# A nanobody against a bacterial zinc-binding protein

Target, a bacterial zinc-binding protein: MSEKKSCCCSAAPKLLFACSGGADVGALADQVARKLTADGVAKMFCLAGIGGRVSGILKTTEAASKIVAIDGCPLNCARKSLEEAGFTDFGHVQLADLGFKKGESPVTEERVMTAAMAVAPHFANLS

Starting nanobody, numbered sequentially along the chain: EVQLAESGGGLVEPGGSLRLSCAASGRTSSIDSYGWGRQAPGKQRELVATINDGGYTIYVDSVKGRFTISRDNAKNTVYLQMNSLKPEDTAVYYCNAIILRPDGTLSSSWGQGTQVTVSS

Structure prediction before any mutation:
Amino acid sequence: MSEKKSCCCSAAPKLLFACSGGADVGALADQVARKLTADGVAKMFCLAGIGGRVSGILKTTEAASKIVAIDGCPLNCARKSLEEAGFTDFGHVQLADLGFKKGESPVTEERVMTAAMAVAPHFANLS
Amino acid sequence: EVQLAESGGGLVEPGGSLRLSCAASGRTSSIDSYGWGRQAPGKQRELVATINDGGYTIYVDSVKGRFTISRDNAKNTVYLQMNSLKPEDTAVYYCNAIILRPDGTLSSSWGQGTQVTVSS
Repeated sequence: MSEKKSCCCSAAPKLLFACSGGADVGALADQVARKLTADGVAKMFCLAGIGGRVSGILKTTEAASKIVAIDGCPLNCARKSLEEAGFTDFGHVQLADLGFKKGESPVTEERVMTAAMAVAPHFANLS
Repeated sequence: EVQLAESGGGLVEPGGSLRLSCAASGRTSSIDSYGWGRQAPGKQRELVATINDGGYTIYVDSVKGRFTISRDNAKNTVYLQMNSLKPEDTAVYYCNAIILRPDGTLSSSWGQGTQVTVSS
């Protein structure tokens, strides 16, 4: 109880939401989120829980210190899901903006690493 | 185009230290951020650390408290200070730069790598 009240010592989670769509770039977004989670940069969270308005997922997301959405699909499903659930303060990475094109970007270890290096800085704190 | 050249790798005993350097050349004014990745034999390449143009850093859990990334913008150079080295740190270390293209999109450039071997 008292540990959560100590706001100056908060370790509020850094959350990632990936579109995880069916195309190669959606799979890439998924794998980048999992890579960053495995490496301890952030925690991949459940986008389906945002879309389904699952209360525990929404509450954890409301408490997050940083939120980043990763979209491989040009439809921006991760961003739109968060917006529809009322979240407006989050970073957004569209893989096309990093040079990954649908149909030309099969998931490879090198592509996952390159995209992860580009996404990770969105979790840095300036202050 | 940006070219990256790593140096400073070598053989070191457990508990030792190494400092890696990565010199960028070419269109270095287009570099948005630097990073380091590493790849051990039989493993996937993993993120190690990143540093953005504002000096903010991100480290993966396995190196937090032991490694420090820094940059010298005047020299277009990024560094990785590696302390308290462990055998599991043995890998080829790759420098990365994220480049902002004129059309606003990002791309990346990787160096050729420098070997770090931690062995007794």

All structures and binding effects here are computed predictions, and experiments might show something different.

## CDR2 and the target's C-terminal region

What happens when the starting binder takes Y56R, N96R and R101Y together?

The combination is predicted to weaken binding sharply. Originally, Tyr56 in CDR2 rests on the target's Ala124 and Leu126, Asn96 in CDR3 meets the target's Met117, and Arg101 has no lasting contact. The variant cannot be placed reliably on the target. Two new charges beside nonpolar side chains may be costly, but no single mutation can be blamed.

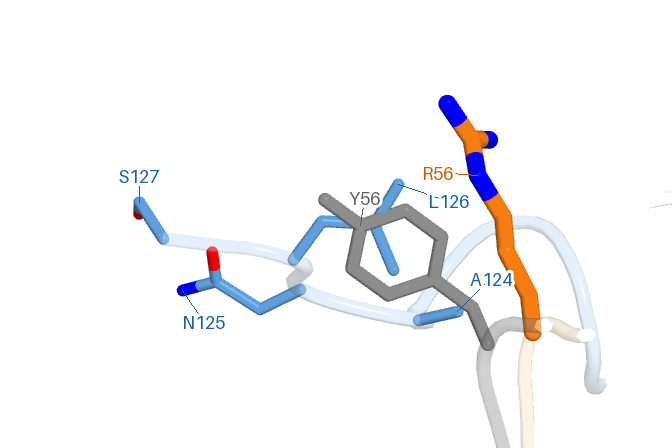
Y56R is shown near the target's Ala124, Asn125 and Leu126, with the old side chain gray, the new one orange and target residues blue. Each close-up shows one of several predicted models, with close polar atoms joined by dashes; the text goes by what most predictions agree on, which may be fewer bonds.

How does the CDR2 pair T50H and Y56L compare with the start?

The calculation disfavors it. Binder position 50 trades the target's Met117 for Pro121, while Leu56 keeps the tyrosine's partners and adds the target's Asn125. Histidine may fit poorly against this helix, though the contacts do not settle the cause.

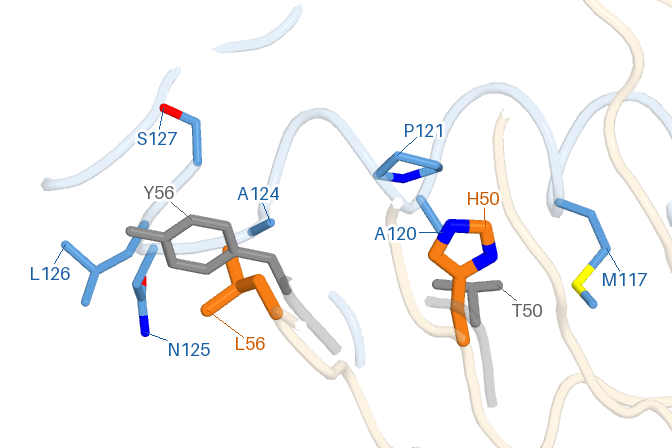
T50H and Y56L are shown with the target's Met117, Pro121 and Ala124 to Ser127.

What does T50S do alone?

Predicted binding is essentially unchanged. Without threonine's methyl group, the binder residue leaves the target's Met117 and only grazes Ala120 and Pro121. That methyl seems to contribute little, and the start remains the running best.

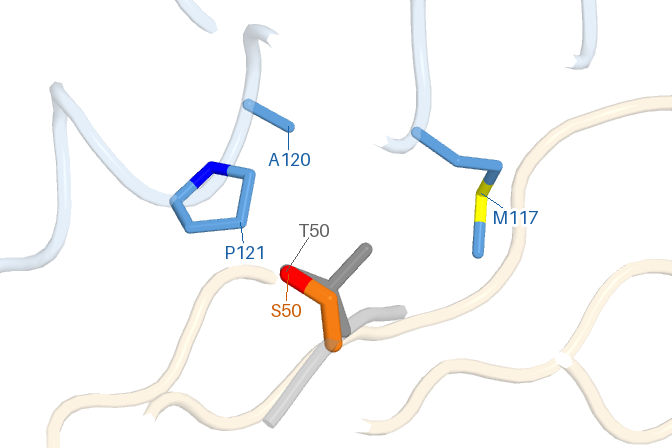
T50S is shown beside the target's Met117, Ala120 and Pro121.

How does the binder respond to I58M in CDR2 with L106Y in CDR3?

The pair is predicted to stabilize the complex, and both mutations enter the running best. Met58 occupies the same nonpolar patch as isoleucine, formed by the target's Val41, Ala120, Phe123 and Ala124. Tyr106 still meets the target's Leu98 but loses a backbone hydrogen bond to Asp97.

Elsewhere, framework Leu47 gains the target's Lys35, Leu36 and Asp39, while the binder's Thr50 and Tyr56 lose Met117 and Ala124, respectively. Flexible methionine may let the binder settle differently, but neither mutation is tested alone.

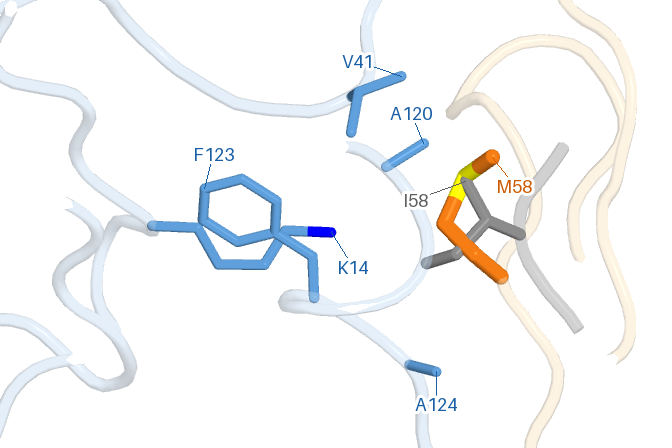
I58M is shown among the target's Val41, Ala120, Phe123 and Ala124.

## CDR1, CDR3 and the surface around the target's Met117 and Leu98

What follows from G35S in CDR1?

This small addition is strongly disfavored by the calculation. The binder's Gly35 only brushes the target's Met117, whereas serine presses against it, and framework Leu47 loses the target's Lys35, Leu36 and Ala116. Even a short side chain here seems to prop the surfaces apart.

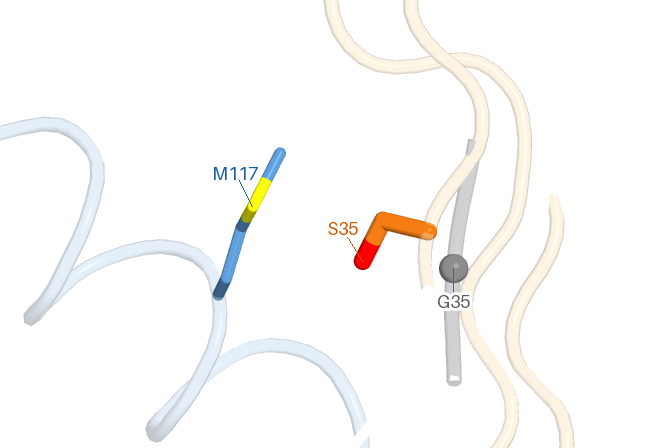
G35S is shown next to the target's Met117.

What is the effect of Y106R?

It is predicted to strengthen binding and joins the running best. Arg106 keeps the contact with the target's Leu98 and restores the backbone hydrogen bond to Asp97, while the binder's Tyr56 regains the target's Ala124. No salt bridge appears, so the benefit may come from a flexible side chain letting CDR3 lie closer than a ring allows.

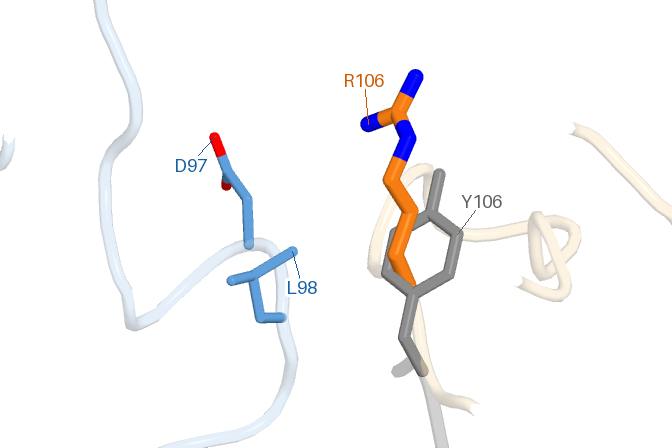
Y106R is shown with the target's Asp97 and Leu98.

How does T50S fare alongside T105Y in CDR3?

Together they are predicted to destabilize the complex. Ser50 loosens threonine's contact with the target's Pro121, while Tyr105 keeps the target's Asp97 and adds Gly99. The binder's Thr57 and Asp61 lose the target's Ser127 and Gly40, respectively. Because T50S was neutral in the starting design, the bulky tyrosine is the likelier cause.

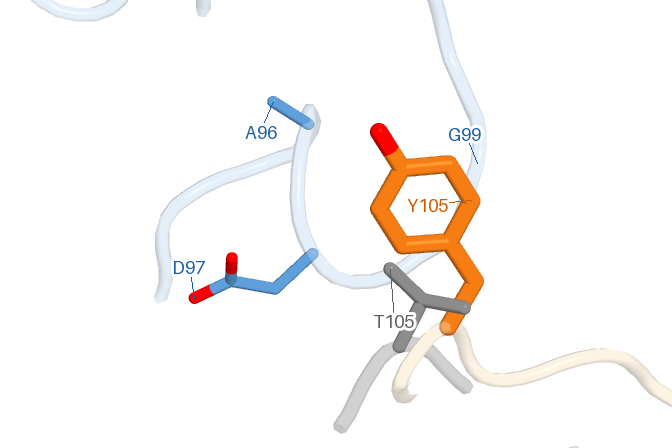
T105Y is shown near the target's Ala96, Asp97 and Gly99.

What do T57D in CDR2 and R106I and S107A in CDR3 do together?

The calculation finds no real difference, so none is kept. Asp57 retains threonine's backbone hydrogen bond to the target's Asn125 but loses Ser127. Ile106 moves its backbone bond from the target's Asp97 to Leu98 and also reaches Phe100, while binder position 107 has no consistent partner either way. The binder's Tyr56 loses the target's Ala124 and Asn125, so gains and losses may cancel.

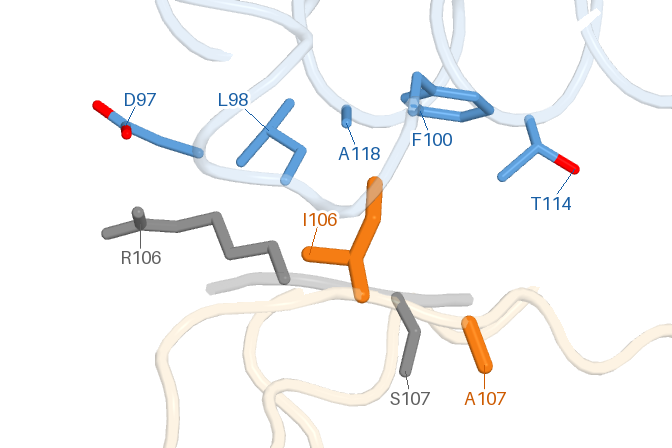
R106I and S107A are shown near the target's Asp97, Leu98 and Phe100.

Where does the combination G35R, Y56T and G104R lead?

The complex is predicted to be much less stable. In the running best, Gly35 and Gly104 skim the target's Met117 and Asp97, respectively, and Tyr56 lies along the target's Ala124 to Leu126. The variant has no dependable bound arrangement. Since even serine was disfavored at binder position 35, crowding by arginine is plausible, although the other mutations may contribute.

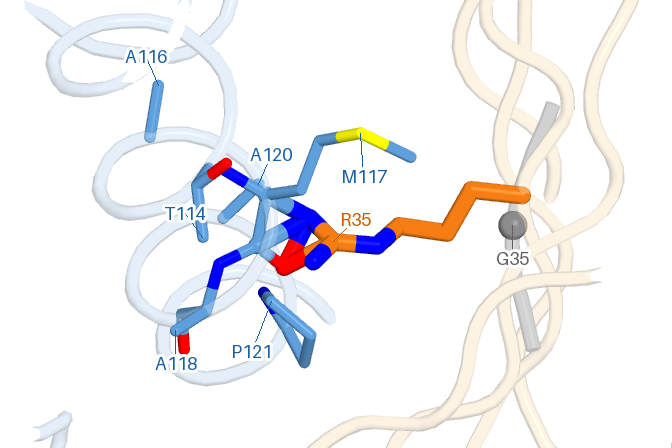
G35R is shown with the target's helix from Thr114 to Pro121, including Met117.

What comes of two CDR3 serines, I98S and R106S?

Binding is predicted to weaken greatly. The binder's Ile98 covers the target's Met117 and Ala118, but Ser98 holds no contact. Ser106 preserves both the backbone bond to the target's Asp97 and the contact with Leu98. The lost hydrophobic cover at binder position 98 is therefore the more evident explanation, though it is not isolated.

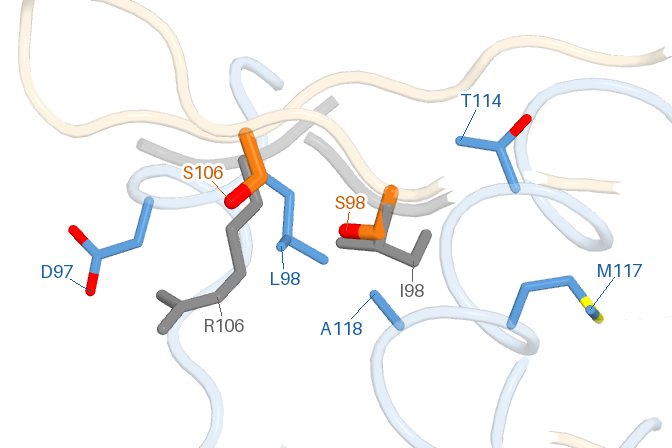
I98S and R106S are shown with the target's Asp97, Leu98, Met117 and Ala118.

How does the calculation treat T50I with N96Y?

It disfavors them heavily. Ile50 turns from the target's Pro121 to Met117, which Tyr96 also contacts, as asparagine did. The whole binder shifts: framework Gln44 loses the target's Glu109, and Leu47 loses the target's Lys35 and Leu36. Two larger side chains probably overfill the space around the methionine.

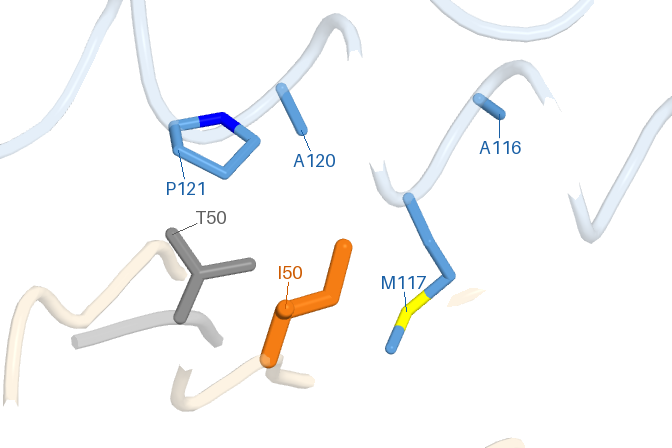
T50I is shown with the target's Ala116, Met117, Ala120 and Pro121.

## CDR2 and CDR3 on either side of the target's helix

What happens when T57D and R106I come with N52D in CDR2?

This set is predicted to strengthen binding, and all three mutations pass into the running best. Asp52 lightly touches the target's Pro121, where asparagine had no regular contact. As before, Asp57 keeps its backbone bond to the target's Asn125, and Ile106 bonds to the backbone of the target's Leu98 while nestling against Leu98 and Phe100. The binder's Thr105 moves from the target's Asp97 to Leu98, and its Tyr56 loosens from Ala124 and Asn125.

The earlier, neutral variant had S107A instead of N52D. Gaining Asp52, keeping Ser107 or both must make the difference, but the contacts do not reveal why.

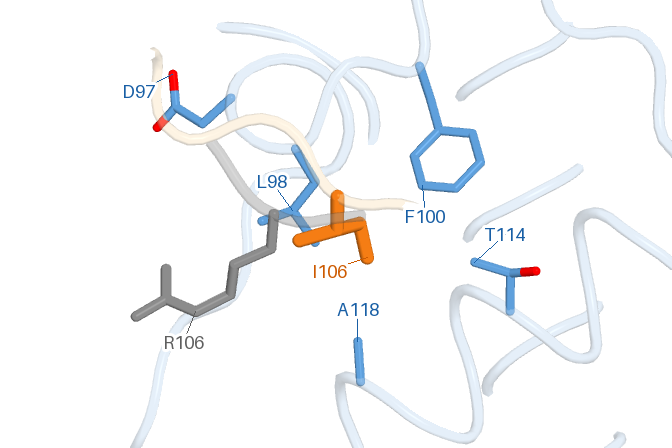
R106I is shown with the target's Asp97, Leu98, Phe100 and Thr114.

How do T50H, D52R and I106F compare with this running best?

They are predicted to destabilize the complex markedly. His50 stays on the target's Pro121, and Arg52 now leans on it too. Phe106 keeps the target's Leu98 but loses Phe100 and the backbone bond. The binder's Thr105 and Ser108 also lose the target's Leu98 and Thr114, respectively. New hydrogen bonds from the binder's Gly55 to the target's Ser127 do not compensate. Like tyrosine, phenylalanine at 106 may hinder backbone pairing, though its share of the loss is unknown.

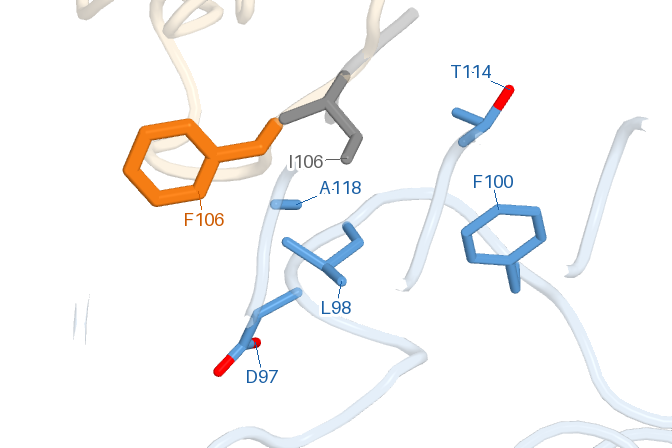
I106F is shown near the target's Asp97, Leu98 and Phe100.

What results from M58N, N96G and I106P?

A large loss of binding is predicted. Asn58 hydrogen-bonds to the backbone of the target's Ala120 but gives up methionine's contacts with Val41, Phe123 and Ala124. Gly96 scarcely reaches the target's Met117. Pro106, which has no backbone NH, loses the bond to the target's Leu98 and sits against Gly99, Phe100 and Thr114. The binder's Asp57 also loses its bond to the target's Asn125. New polar contacts seem a poor exchange for so much packing and backbone pairing.

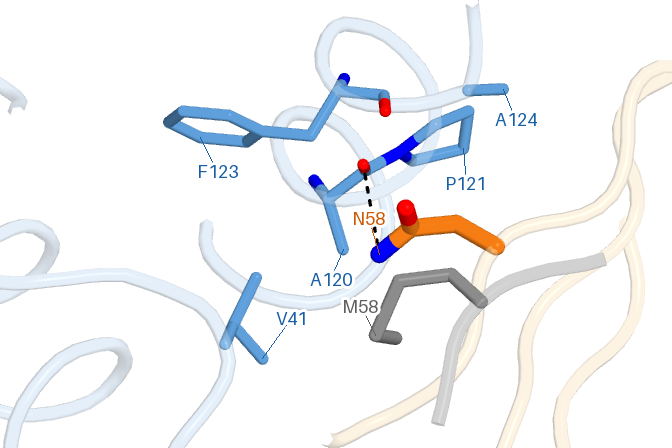
M58N is shown among the target's Val41, Ala120, Phe123 and Ala124.

How does the binder fare with Y56Q, I98F and G104L?

The calculation strongly disfavors the variant. Gln56 sits closer to the target's Ala124 than tyrosine did, Phe98 keeps isoleucine's partners, the target's Met117 and Ala118, and Leu104, like glycine, only skims the target's Asp97 and Leu98. Farther away, the binder's Leu47, Asp57 and Met58 lose the target's Asp39, Asn125 and Phe123, respectively. Added bulk in CDR3 may tilt the binder, but the cause is not isolated.

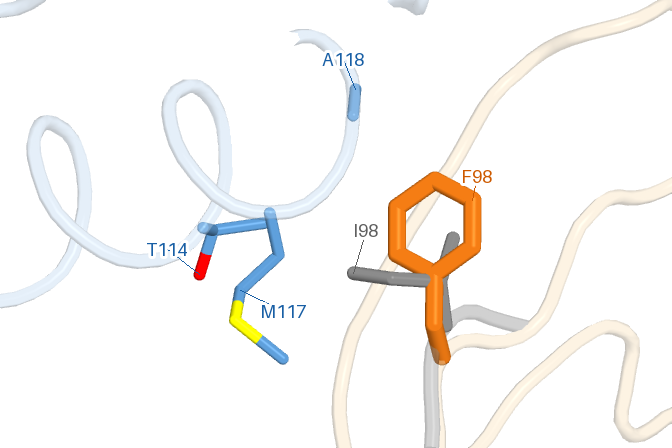
I98F is shown beside the target's Thr114, Met117 and Ala118.

## CDR1 and CDR3 at the edge of the interface

What does S33R in CDR1 do?

Weaker binding is predicted. Serine just brushes the target's Pro121, while arginine lies against it and hydrogen-bonds to the backbone of Ala118. However, the binder's Ile98 loses that same alanine, suggesting that the new bond displaces more valuable nonpolar packing.

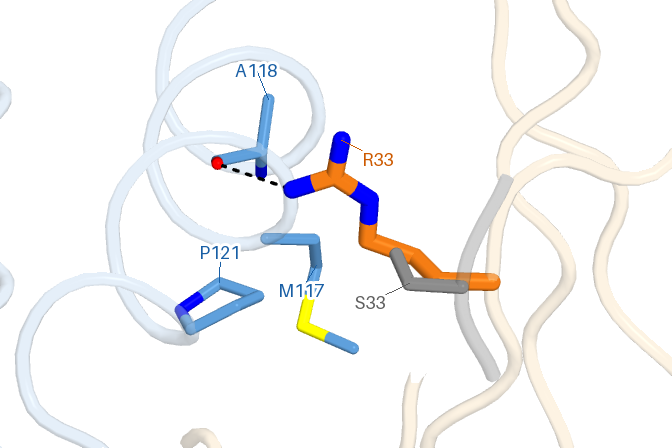
S33R is shown with the target's Met117, Ala118 and Pro121.

What is the effect of T105F?

It is predicted to weaken binding substantially. Phe105 keeps threonine's contacts with the target's Leu98 and Gly99 and adds Asp97, but the neighboring Ile106 loses the target's Phe100. A ring here may pull CDR3 out of position, which would also fit the earlier result with tyrosine.

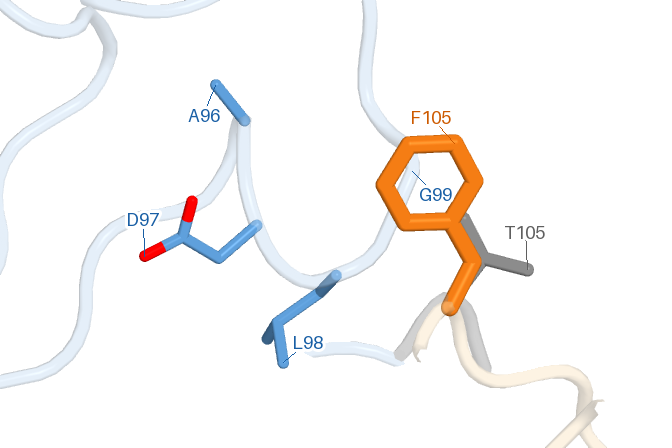
T105F is shown along the target's Ala96 to Gly99.

How does I106Q compare with the running best?

The mutation is predicted to destabilize the complex severely. Gln106 still touches the target's Leu98 but loses Phe100, and its backbone bond reverts from Leu98 to Asp97. The binder's Thr105 loses the target's Leu98 as well. In this background, isoleucine's branched, nonpolar shape appears to hold the loop in a way that polar glutamine cannot.

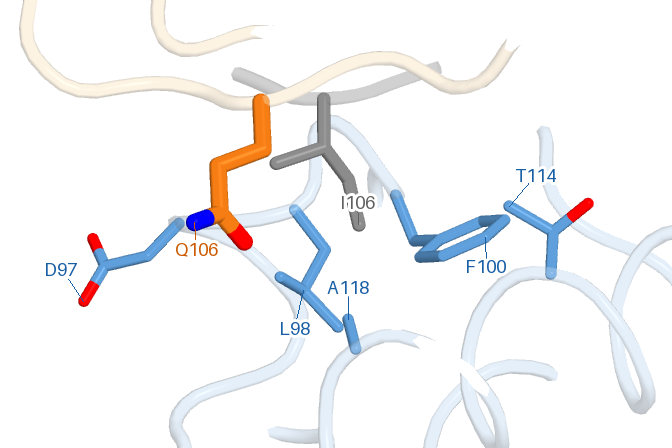
I106Q is shown with the target's Asp97, Leu98 and Phe100.

## The whole interface

The best design overall carries N52D, T57D, I58M and L106I relative to the start. It is predicted to bind far more strongly, with a confidently modelled interface.

Its sequence: EVQLAESGGGLVEPGGSLRLSCAASGRTSSIDSYGWGRQAPGKQRELVATIDDGGYDMYVDSVKGRFTISRDNAKNTVYLQMNSLKPEDTAVYYCNAIILRPDGTISSSWGQGTQVTVSS

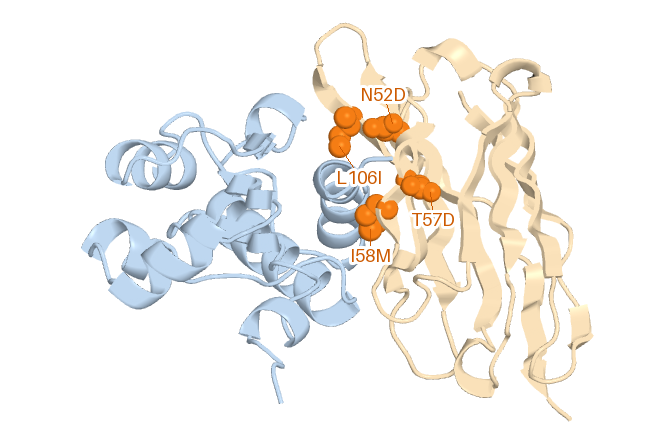
The final complex is shown with the target pale blue, the binder pale orange and the side chains that differ from the start as orange spheres.

The predictions favor a close, largely nonpolar fit around the target's helix from Met113 to Phe123. The binder's Leu47, Asn96, Ile98 and Trp110 surround the target's Met117, with Leu47 also reaching Lys35, Leu36 and Asp39. This region appears to need glycine at binder position 35, a small residue such as threonine at 50 and an aliphatic side chain at 98. Met58 suits the target's patch of Val41, Ala120, Phe123 and Ala124.

On the flanks, the calculation favors backbone pairing, from the binder's Asp57 to the target's Asn125 and from Ile106 to the target's Leu98. Isoleucine at 106, which also reaches the target's Phe100, works with a compact threonine at 105. Asp52 belongs to the favored combination, though its role is uncertain.

The predictions argue against added bulk around the target's Met117, rings at binder position 105, arginine at 33 and glutamine in place of Ile106. Less certainly, they argue against polar residues at binder positions 58 and 98. An extra contact or hydrogen bond tends not to pay when it disturbs the packing nearby.